# Shaping a minibinder for dTDP-4-dehydrorhamnose 3,5-epimerase

A tryptophan on a strand of the target, dTDP-4-dehydrorhamnose 3,5-epimerase, marks the site studied here, along with neighbouring arginines and loops that carry prolines.

Target sequence: MEIEQLPLAGALLLVPRTFNDERGFFKETYSRERYRGCGVKETFVQDNLSRSHRNVLRGLHGDARMAKLIGVVHGSAFDVIVDVRPRSPTYRRWYGTRLTADEGCQLYVPRGFLHGFLALEDETIFAYKQSAPYEPSTEYAIAWDDPDLEIEWPLGGRQPTLSGRDARAPSLREFEERNKRRRG

Starting binder, 64 residues long: MKRIYLFSLKATKEELKKFTPEMKKVYEKLVQVKKGNITFSAKDTKEFIKFFAELDKIERKLKR

Folding the sequences together gives this model.
Amino acid sequence: MEIEQLPLAGALLLVPRTFNDERGFFKETYSRERYRGCGVKETFVQDNLSRSHRNVLRGLHGDARMAKLIGVVHGSAFDVIVDVRPRSPTYRRWYGTRLTADEGCQLYVPRGFLHGFLALEDETIFAYKQSAPYEPSTEYAIAWDDPDLEIEWPLGGRQPTLSGRDARAPSLREFEERNKRRRG
Amino acid sequence: MKRIYLFSLKATKEELKKFTPEMKKVYEKLVQVKKGNITFSAKDTKEFIKFFAELDKIERKLKR
């Protein structure tokens, strides 16, 4: 398994080894000891699975208590993380990559990051781990199309399919004003 | 297959004018990473994180 450091402080891309033969493939998708040795030291307490049609966009969501280990197990998505930790040297920076079931790469997202994705194929299935239970009172959301972040979603002029919540999410600027914990 | 990296790497003309020679060097390297022409290592990541921290300071000064 290879680990790629990302230009966002503490975020990692994990590149699994795939063992192929005439029957198909085998991949390790999690091993507590091996992943701790690679820098993934969080204790994961909940695993989730989601399925999305092509052009569905979910996010951006984050929680100061929650780290995630994210992978696509069917289909493909453009996956985005954003560092919104007020004292981080990479505050307001985003990173995006295509996650595919065939490649099987995983994204480790530190506590306090925003996460979202655009499903690039029908029936795209995410499998991910989280280090804290979902709690609506502590989760925050920021607009997928925030004008300050300028995330380069590969939409090709199409409008994404959003939930009502994601469509009404506040801007990063509104989020900063609400928290009054601006960097600086 | 070559991995596609997208990340925030936009600087206005005013921000670019405030880059040190060191920042200009790192910026050009990040442009090549974003184009897929080179990959980066753990040593590069520390340099890039430092660059983003300095860019954030410039952005804050110009925004205000």
């Amino acid at each position: 398994m290879e680990i790629e450091q990302l230009p966002l402080a503490g975020a990692l891309l994990l590149v699994p080894r795939t063992f192929n033969d005439e029957r198909g493939f085998f991949k390790e998708t999690y091993s507590r000891e091996r992943y701790r040795g690679c820098g993934v030291k969080e204790t994961f307490v909940q695993d989730n699975l989601s399925r999305s049609h092509r052009n569905v966009l979910r996010g951006l969501h984050g929680d100061a208590r929650m780290a995630k280990l994210i992978g696509v197990v069917h289909g493909s998505a453009f996956d985005v993380i954003v560092d919104v930790r007020p004292r981080s040297p990479t505050y307001r920076r985003w990173y995006g990559t295509r996650l595919t079931a065939d490649e099987g790469c995983q994204l480790y997202v530190p506590r306090g990051f925003l996460h979202g994705f655009l499903a690039l194929e029908d029936e795209t299935i995410f499998a991910y781990k989280q280090s804290a239970p979902y709690e609506p009172s502590t989760e925050y959301a920021i607009a997928w199309d925030d004008p300050d972040l300028e995330i380069e979603w590969p939409l090709g002029g199409r409008q994404p399919t959003l939930s009502g919540r994601d469509a009404r999410a506040p801007s990063l600027r509104e989020f900063e004003e609400r928290n009054k914990r601006r960097r600086g | 297959m070559k991995r596609i990296y997208l990340f925030s790497l936009k600087a206005t003309k005013e921000e670019l004018k405030k880059f040190t020679p060191e920042m200009k060097k790192v910026y050009e390297k990040l442009v090549q990473v974003k184009k897929g022409n080179i990959t980066f290592s753990a040593k590069d990541t520390k340099e890039f994180i430092k660059f983003f921290a300095e860019l954030d300071k410039i952005e804050r000064k110009l925004k205000r």

All structures and binding effects here are computed; none is measured. Each variant is built on the best design so far, called the template, and compared with it.

## 1. L6H and D56N

Q: I need a binder at least as good as the template. Does L6H with D56N clear that bar?

A: No, it is predicted to fall short. In the template, binder loop residue Leu6 rests on target Phe78 and Trp94 and pairs its backbone with Gly96. Binder Asp56, in helix 3, only grazes target Arg93 and Arg183. The variant cannot be placed reliably, so contacts cannot tell us which change matters.

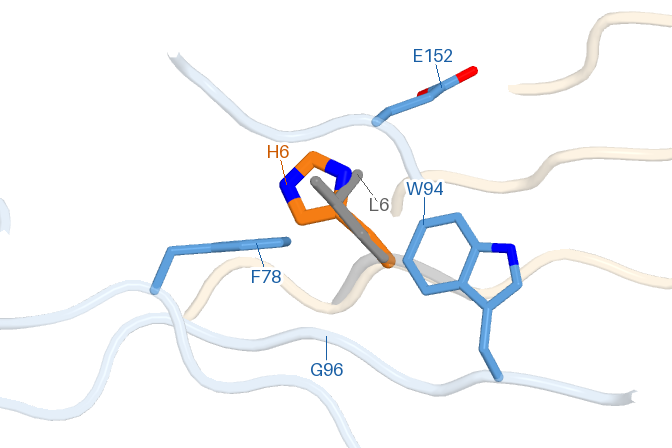
L6H near target Phe78, Trp94 and Gly96, with the old side chain gray, the new one orange and target residues blue. Dashes in these pictures mark polar contacts in a single prediction; the text counts only contacts that most of the models share.

## 2. L6V and A53V

Q: Where does L6V with A53V stand relative to the template?

A: Behind it in predicted binding. Valine shortens the binder side chain that reaches target Phe78 and Trp94. It also adds bulk in helix 3, where binder Ala53 sits against target Pro89. Either could spoil the fit, but no dependable bound structure emerges to show how.

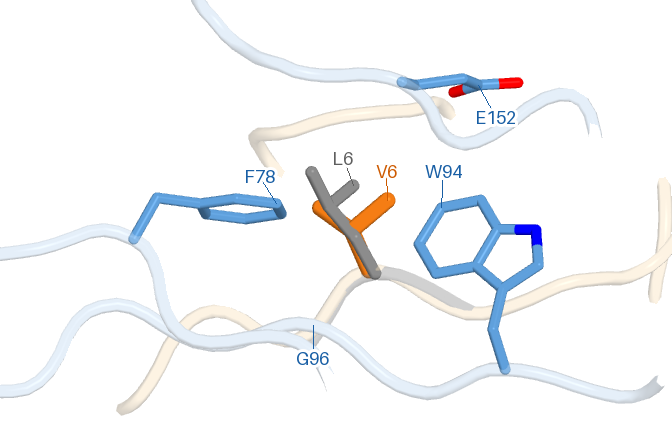
L6V beside target Phe78, Trp94 and Gly96.

## 3. Y5Q and F52W

Q: Is weaker binding predicted for Y5Q with F52W?

A: No, comparable binding is predicted. Binder loop position 5 trades a hydrogen bond to target Glu4 for one to Tyr95. In helix 3, Trp52 keeps the packing on target Thr90 and Arg93 and bonds to the Pro7 backbone, while binder Ala53 loses its hold on target Pro89. Gains and losses may cancel, and the template stays.

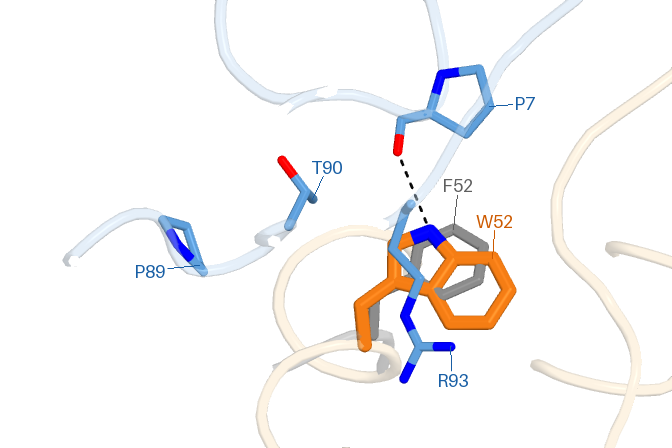
F52W among target Pro7, Pro89, Thr90 and Arg93.

## 4. D56N

Q: Does D56N alone hurt or help modelled binding?

A: It is predicted to help greatly. Where aspartate hardly reaches the target, binder Asn56 hydrogen-bonds to target Arg93 and the backbone of Pro89 and Tyr91. An amide can donate hydrogen bonds to backbone carbonyls and a carboxylate cannot, which probably explains the gain, even though binder Ile4 and Phe40 lose contacts.

This becomes the template. It differs from variant 1 only at position 6, so L6H appears to be the liability in that sequence.

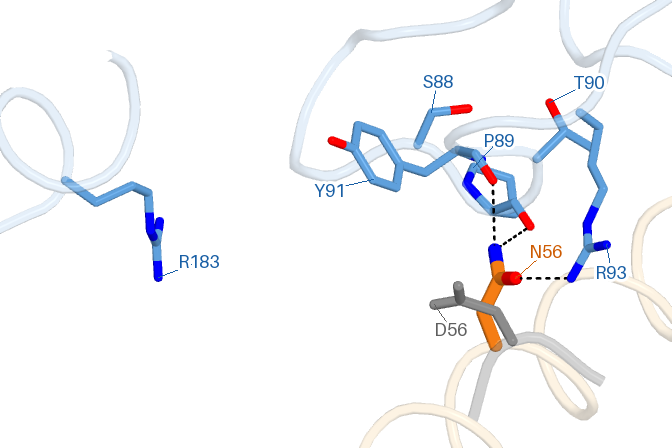
D56N beside target Pro89, Tyr91 and Arg93.

## 5. I49K

Q: Is the computed effect of I49K on affinity positive, negative or null?

A: Strongly negative, by prediction. Binder Ile49, in helix 3, nestles among target Pro7, Ala9, Pro89 and Thr90. With lysine there, no trustworthy placement is found. This largely nonpolar patch probably offers little to compensate for burying a charge.

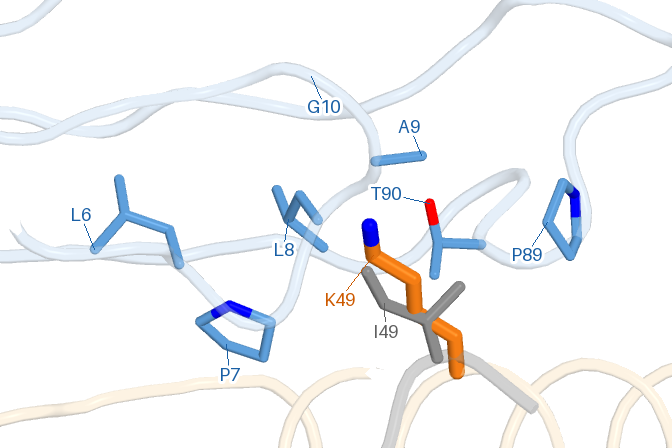
I49K among target Pro7, Ala9, Pro89 and Thr90.

## 6. F7L

Q: Is F7L expected to increase affinity?

A: No, about the same affinity is expected. Like phenylalanine, leucine at this binder loop position leans on target Tyr95. It also reaches target Pro7, while binder Ile49 leaves target Ala9. An aromatic ring seems optional here, but the template keeps Phe7.

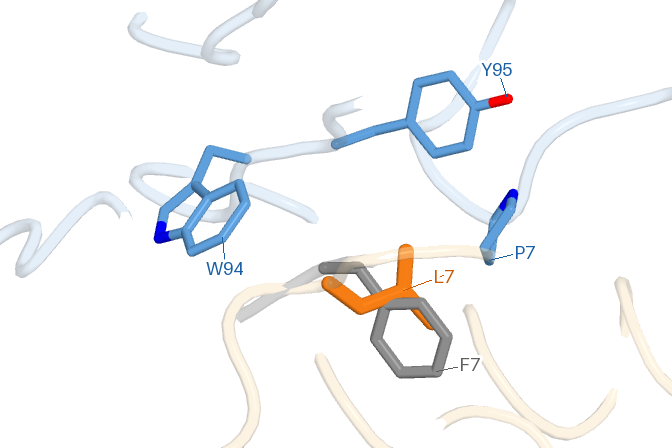
F7L near target Pro7, Trp94 and Tyr95.

## 7. R3S and F7S

Q: Does R3S with F7S at least match the template?

A: No, its predicted binding falls short. Binder loop position 3 loses its packing on target Leu13, and binder Ser7 leaves target Tyr95 to pair with the Trp94 backbone. Binder Tyr5 now meets target Phe78, Trp94 and Gly96, the usual partners of binder Leu6. The segment seems to slip by one residue into a poorer fit, though neither change can be singled out.

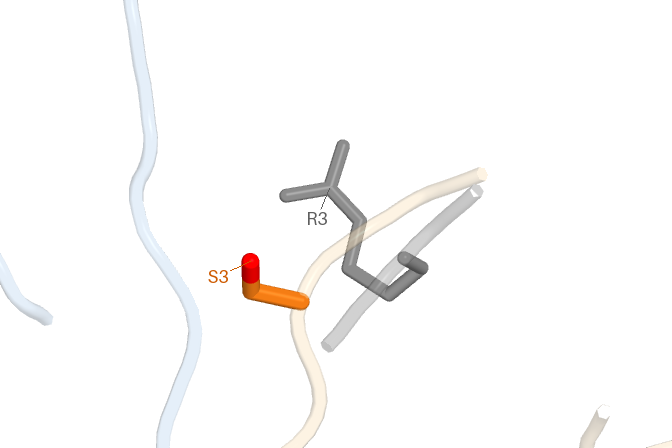
R3S with the old binder laid onto the new pose and no target residue close enough to draw.

## 8. F52Q and R60F

Q: Where does F52Q with R60F stand against the template?

A: Behind it, as modelled. Binder Gln52 still lies against target Thr90 and Arg93 and adds a hydrogen bond to the Pro7 backbone. Further along helix 3, position 60 has no lasting target contact before or after. The contacts do not explain the decline.

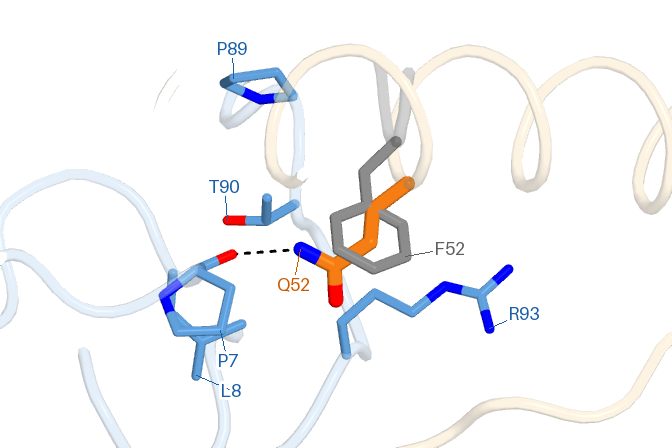
F52Q among target Pro7, Thr90 and Arg93.

## 9. K10H

Q: Is the K10H variant predicted to bind less well than the template?

A: Yes, weaker binding is predicted. Binder loop residue Lys10 lies against target Glu150 and forms a salt bridge with it. Histidine, shorter and mostly neutral, only brushes that area, so the lost charge pair is the likely cost.

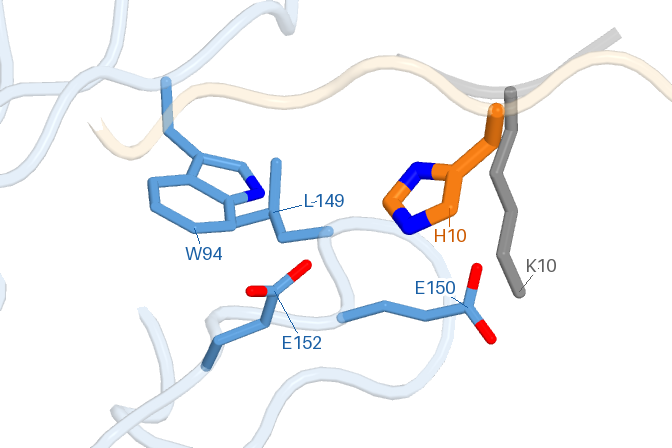
K10H near target Trp94, Glu150 and Glu152.

## 10. L6H and F40Y

Q: Do L6H and F40Y together hurt or help modelled binding?

A: They help greatly in the prediction. Binder His6 keeps leucine's contacts with target Phe78 and Trp94 and its backbone bond to Gly96, and now packs against that glycine too. In another binder loop, Tyr40 hydrogen-bonds to target Glu4, whereas Phe40 only skims the surface. Binder Tyr5 lets go of target Glu4 and Tyr95, and binder Arg3 leaves target Leu13.

This becomes the template. Only F40Y separates it from variant 1, which points to the added hydroxyl as important. Whether histidine beats leucine alongside Tyr40 is untested.

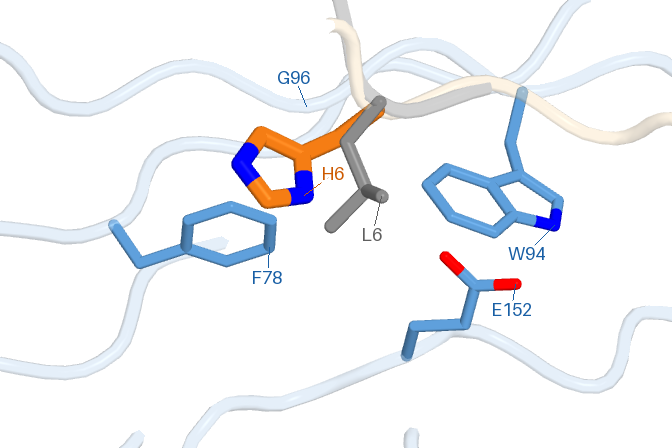
L6H beside target Phe78, Trp94 and Gly96.

## 11. A42S and F52Y

Q: Is the effect of A42S with F52Y positive, negative or null?

A: Negative for predicted affinity. Both changes add a hydroxyl in binder helix 3, yet position 42 still just grazes target Gln5, and position 52 still covers target Thr90 and Arg93. Binder Glu59 even gains a salt bridge to target Arg92, so the contacts leave the result unexplained.

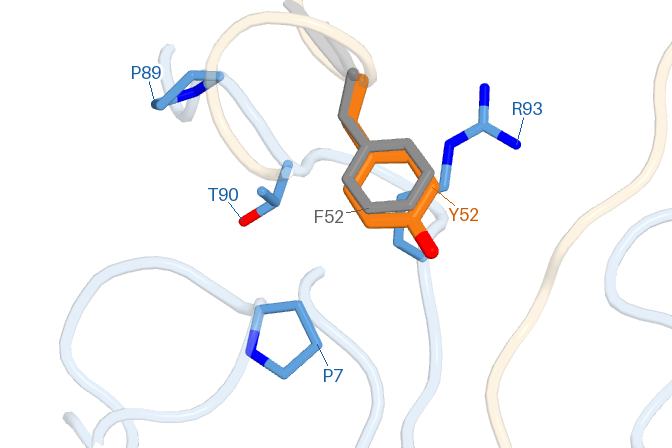
F52Y among target Pro7, Thr90 and Arg93.

## 12. I4E

Q: Is I4E expected to raise affinity?

A: No, essentially no difference is expected. Neither isoleucine nor glutamate at this binder loop position engages the target steadily, which may be why the charge is tolerated. The template keeps Ile4.

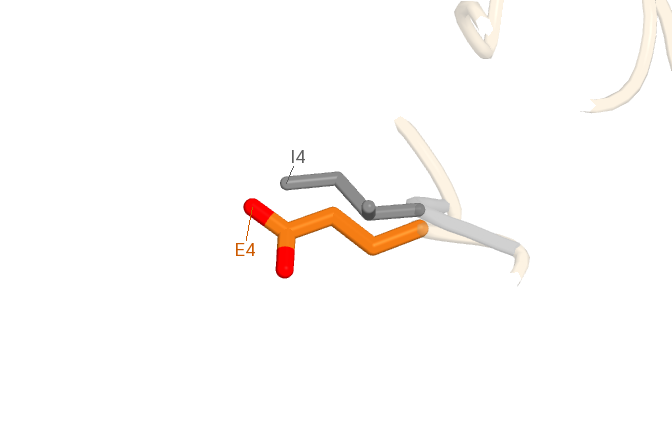
I4E, with no target residue near enough to draw.

## 13. F48Y

Q: Is the F48Y variant at least as good as the template?

A: No, it is computed to fall short. Binder Phe48, in helix 3, presses on target Pro7, whereas tyrosine makes no stable contact, and binder Ile49 also loses that proline. The hydroxyl may unsettle this nonpolar packing. Binder Tyr40 also switches its hydrogen bond from target Glu4 to the Gln5 backbone.

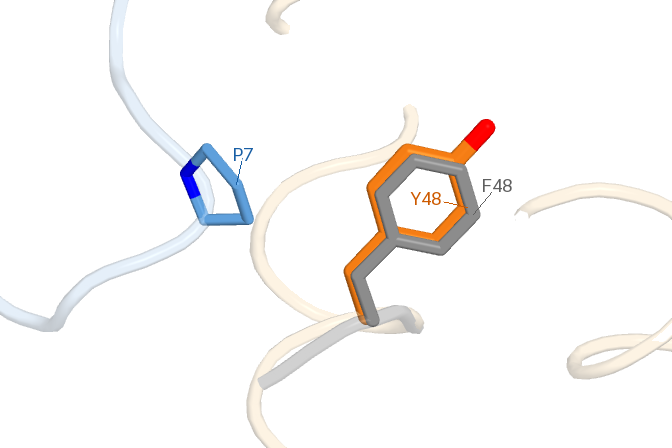
F48Y beside target Pro7.

## 14. F7I and K10E

Q: Where does F7I with K10E stand relative to the template?

A: Far behind in predicted binding. Binder position 7 loses target Tyr95, and position 10 loses its salt bridge to target Glu150. The binder shifts, and its Tyr40 parts from target Glu4. Repulsion between binder Glu10 and target Glu150 is plausible, but the two changes are not separated here.

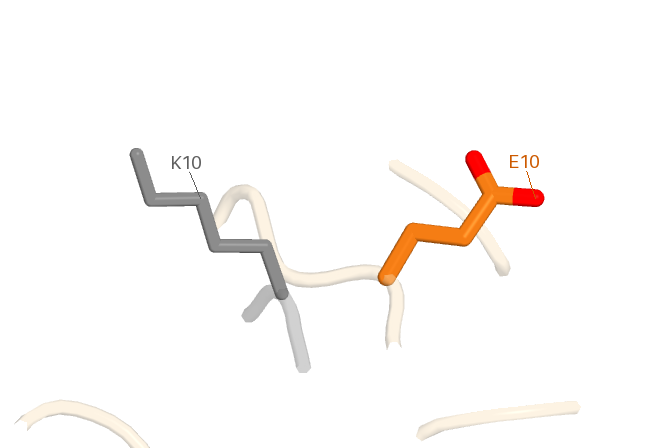
K10E with the old binder laid onto the new pose and no target residue within drawing range.

## 15. R3E and F48W

Q: Is weaker binding expected from R3E with F48W?

A: Yes, much weaker binding is expected. Binder Arg3 forms a salt bridge with target Glu4, and glutamate in its place finds no steady partner. Binder Trp48 retains the contact with target Pro7. The charge reversal is the visible suspect, although the larger ring may also contribute.

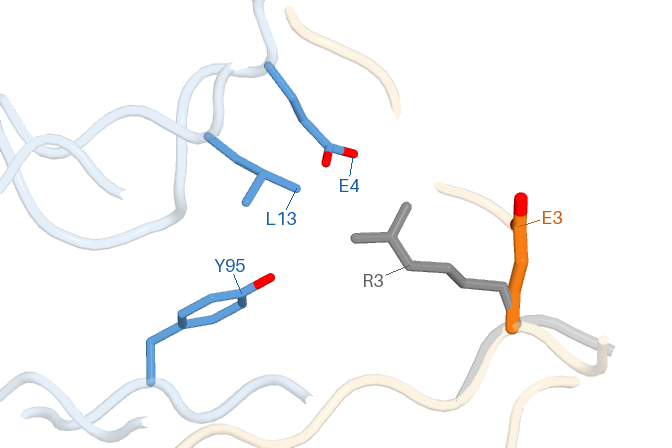
R3E near target Glu4, Leu13 and Tyr95.

## 16. S8Y

Q: Does S8Y hurt or help computed binding?

A: It is predicted to hurt badly. Binder loop residue Ser8 grips the backbone of target Trp94 through both its own backbone and its hydroxyl. Tyrosine keeps the backbone pairing and reaches target Glu150, but loses the side-chain bond, and binder Phe7 comes off target Tyr95. A short polar side chain seems to suit this position better than a bulky one.

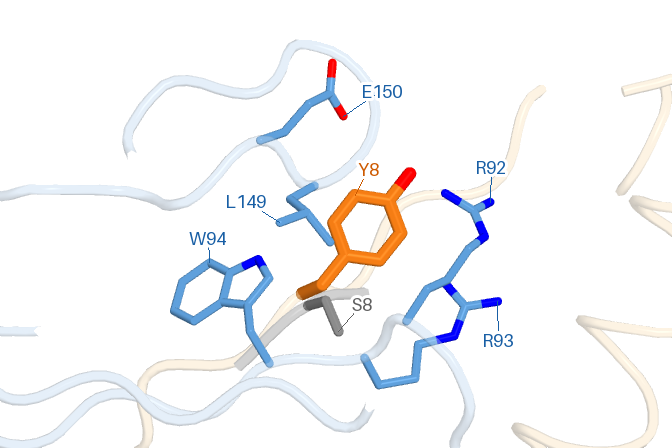
S8Y beside target Arg93, Trp94 and Glu150.

## What this target wants

The best design is variant 10, which carries L6H, F40Y and D56N. It is predicted to bind far better than the start, with a confidently modelled interface.

Final sequence: MKRIYHFSLKATKEELKKFTPEMKKVYEKLVQVKKGNITYSAKDTKEFIKFFAELNKIERKLKR

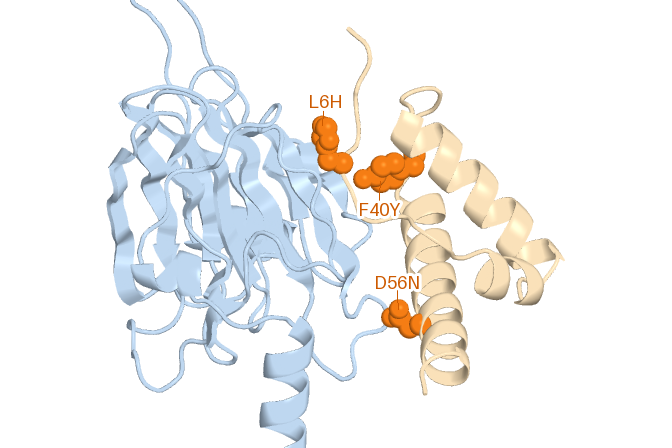
The final complex, with the target pale blue, the binder pale orange and side chains that differ from the start as orange spheres.

The predictions favor a binder loop that pairs its backbone with target Gly96 and Trp94 through positions 6 and 8. Position 6 takes leucine, or histidine when Tyr40 is present. Position 7 accepts phenylalanine or leucine, and position 8 prefers serine to tyrosine. On either side, binder Arg3 and Lys10 offer positive charges to target Glu4 and Glu150, while binder Tyr40 also hydrogen-bonds to that Glu4.

Along helix 3, they favor nonpolar Phe48, Ile49 and Phe52 over the target patch around Pro7, Pro89 and Thr90, and the neutral amide of binder Asn56 beside the target's Pro89 backbone and Arg93.

They disfavor lysine at binder position 49, aspartate at 56, tyrosine at 8 or 48, and the loss of lysine at 10. Paired changes also suggest caution about replacing Arg3 or putting glutamine or tyrosine at 52.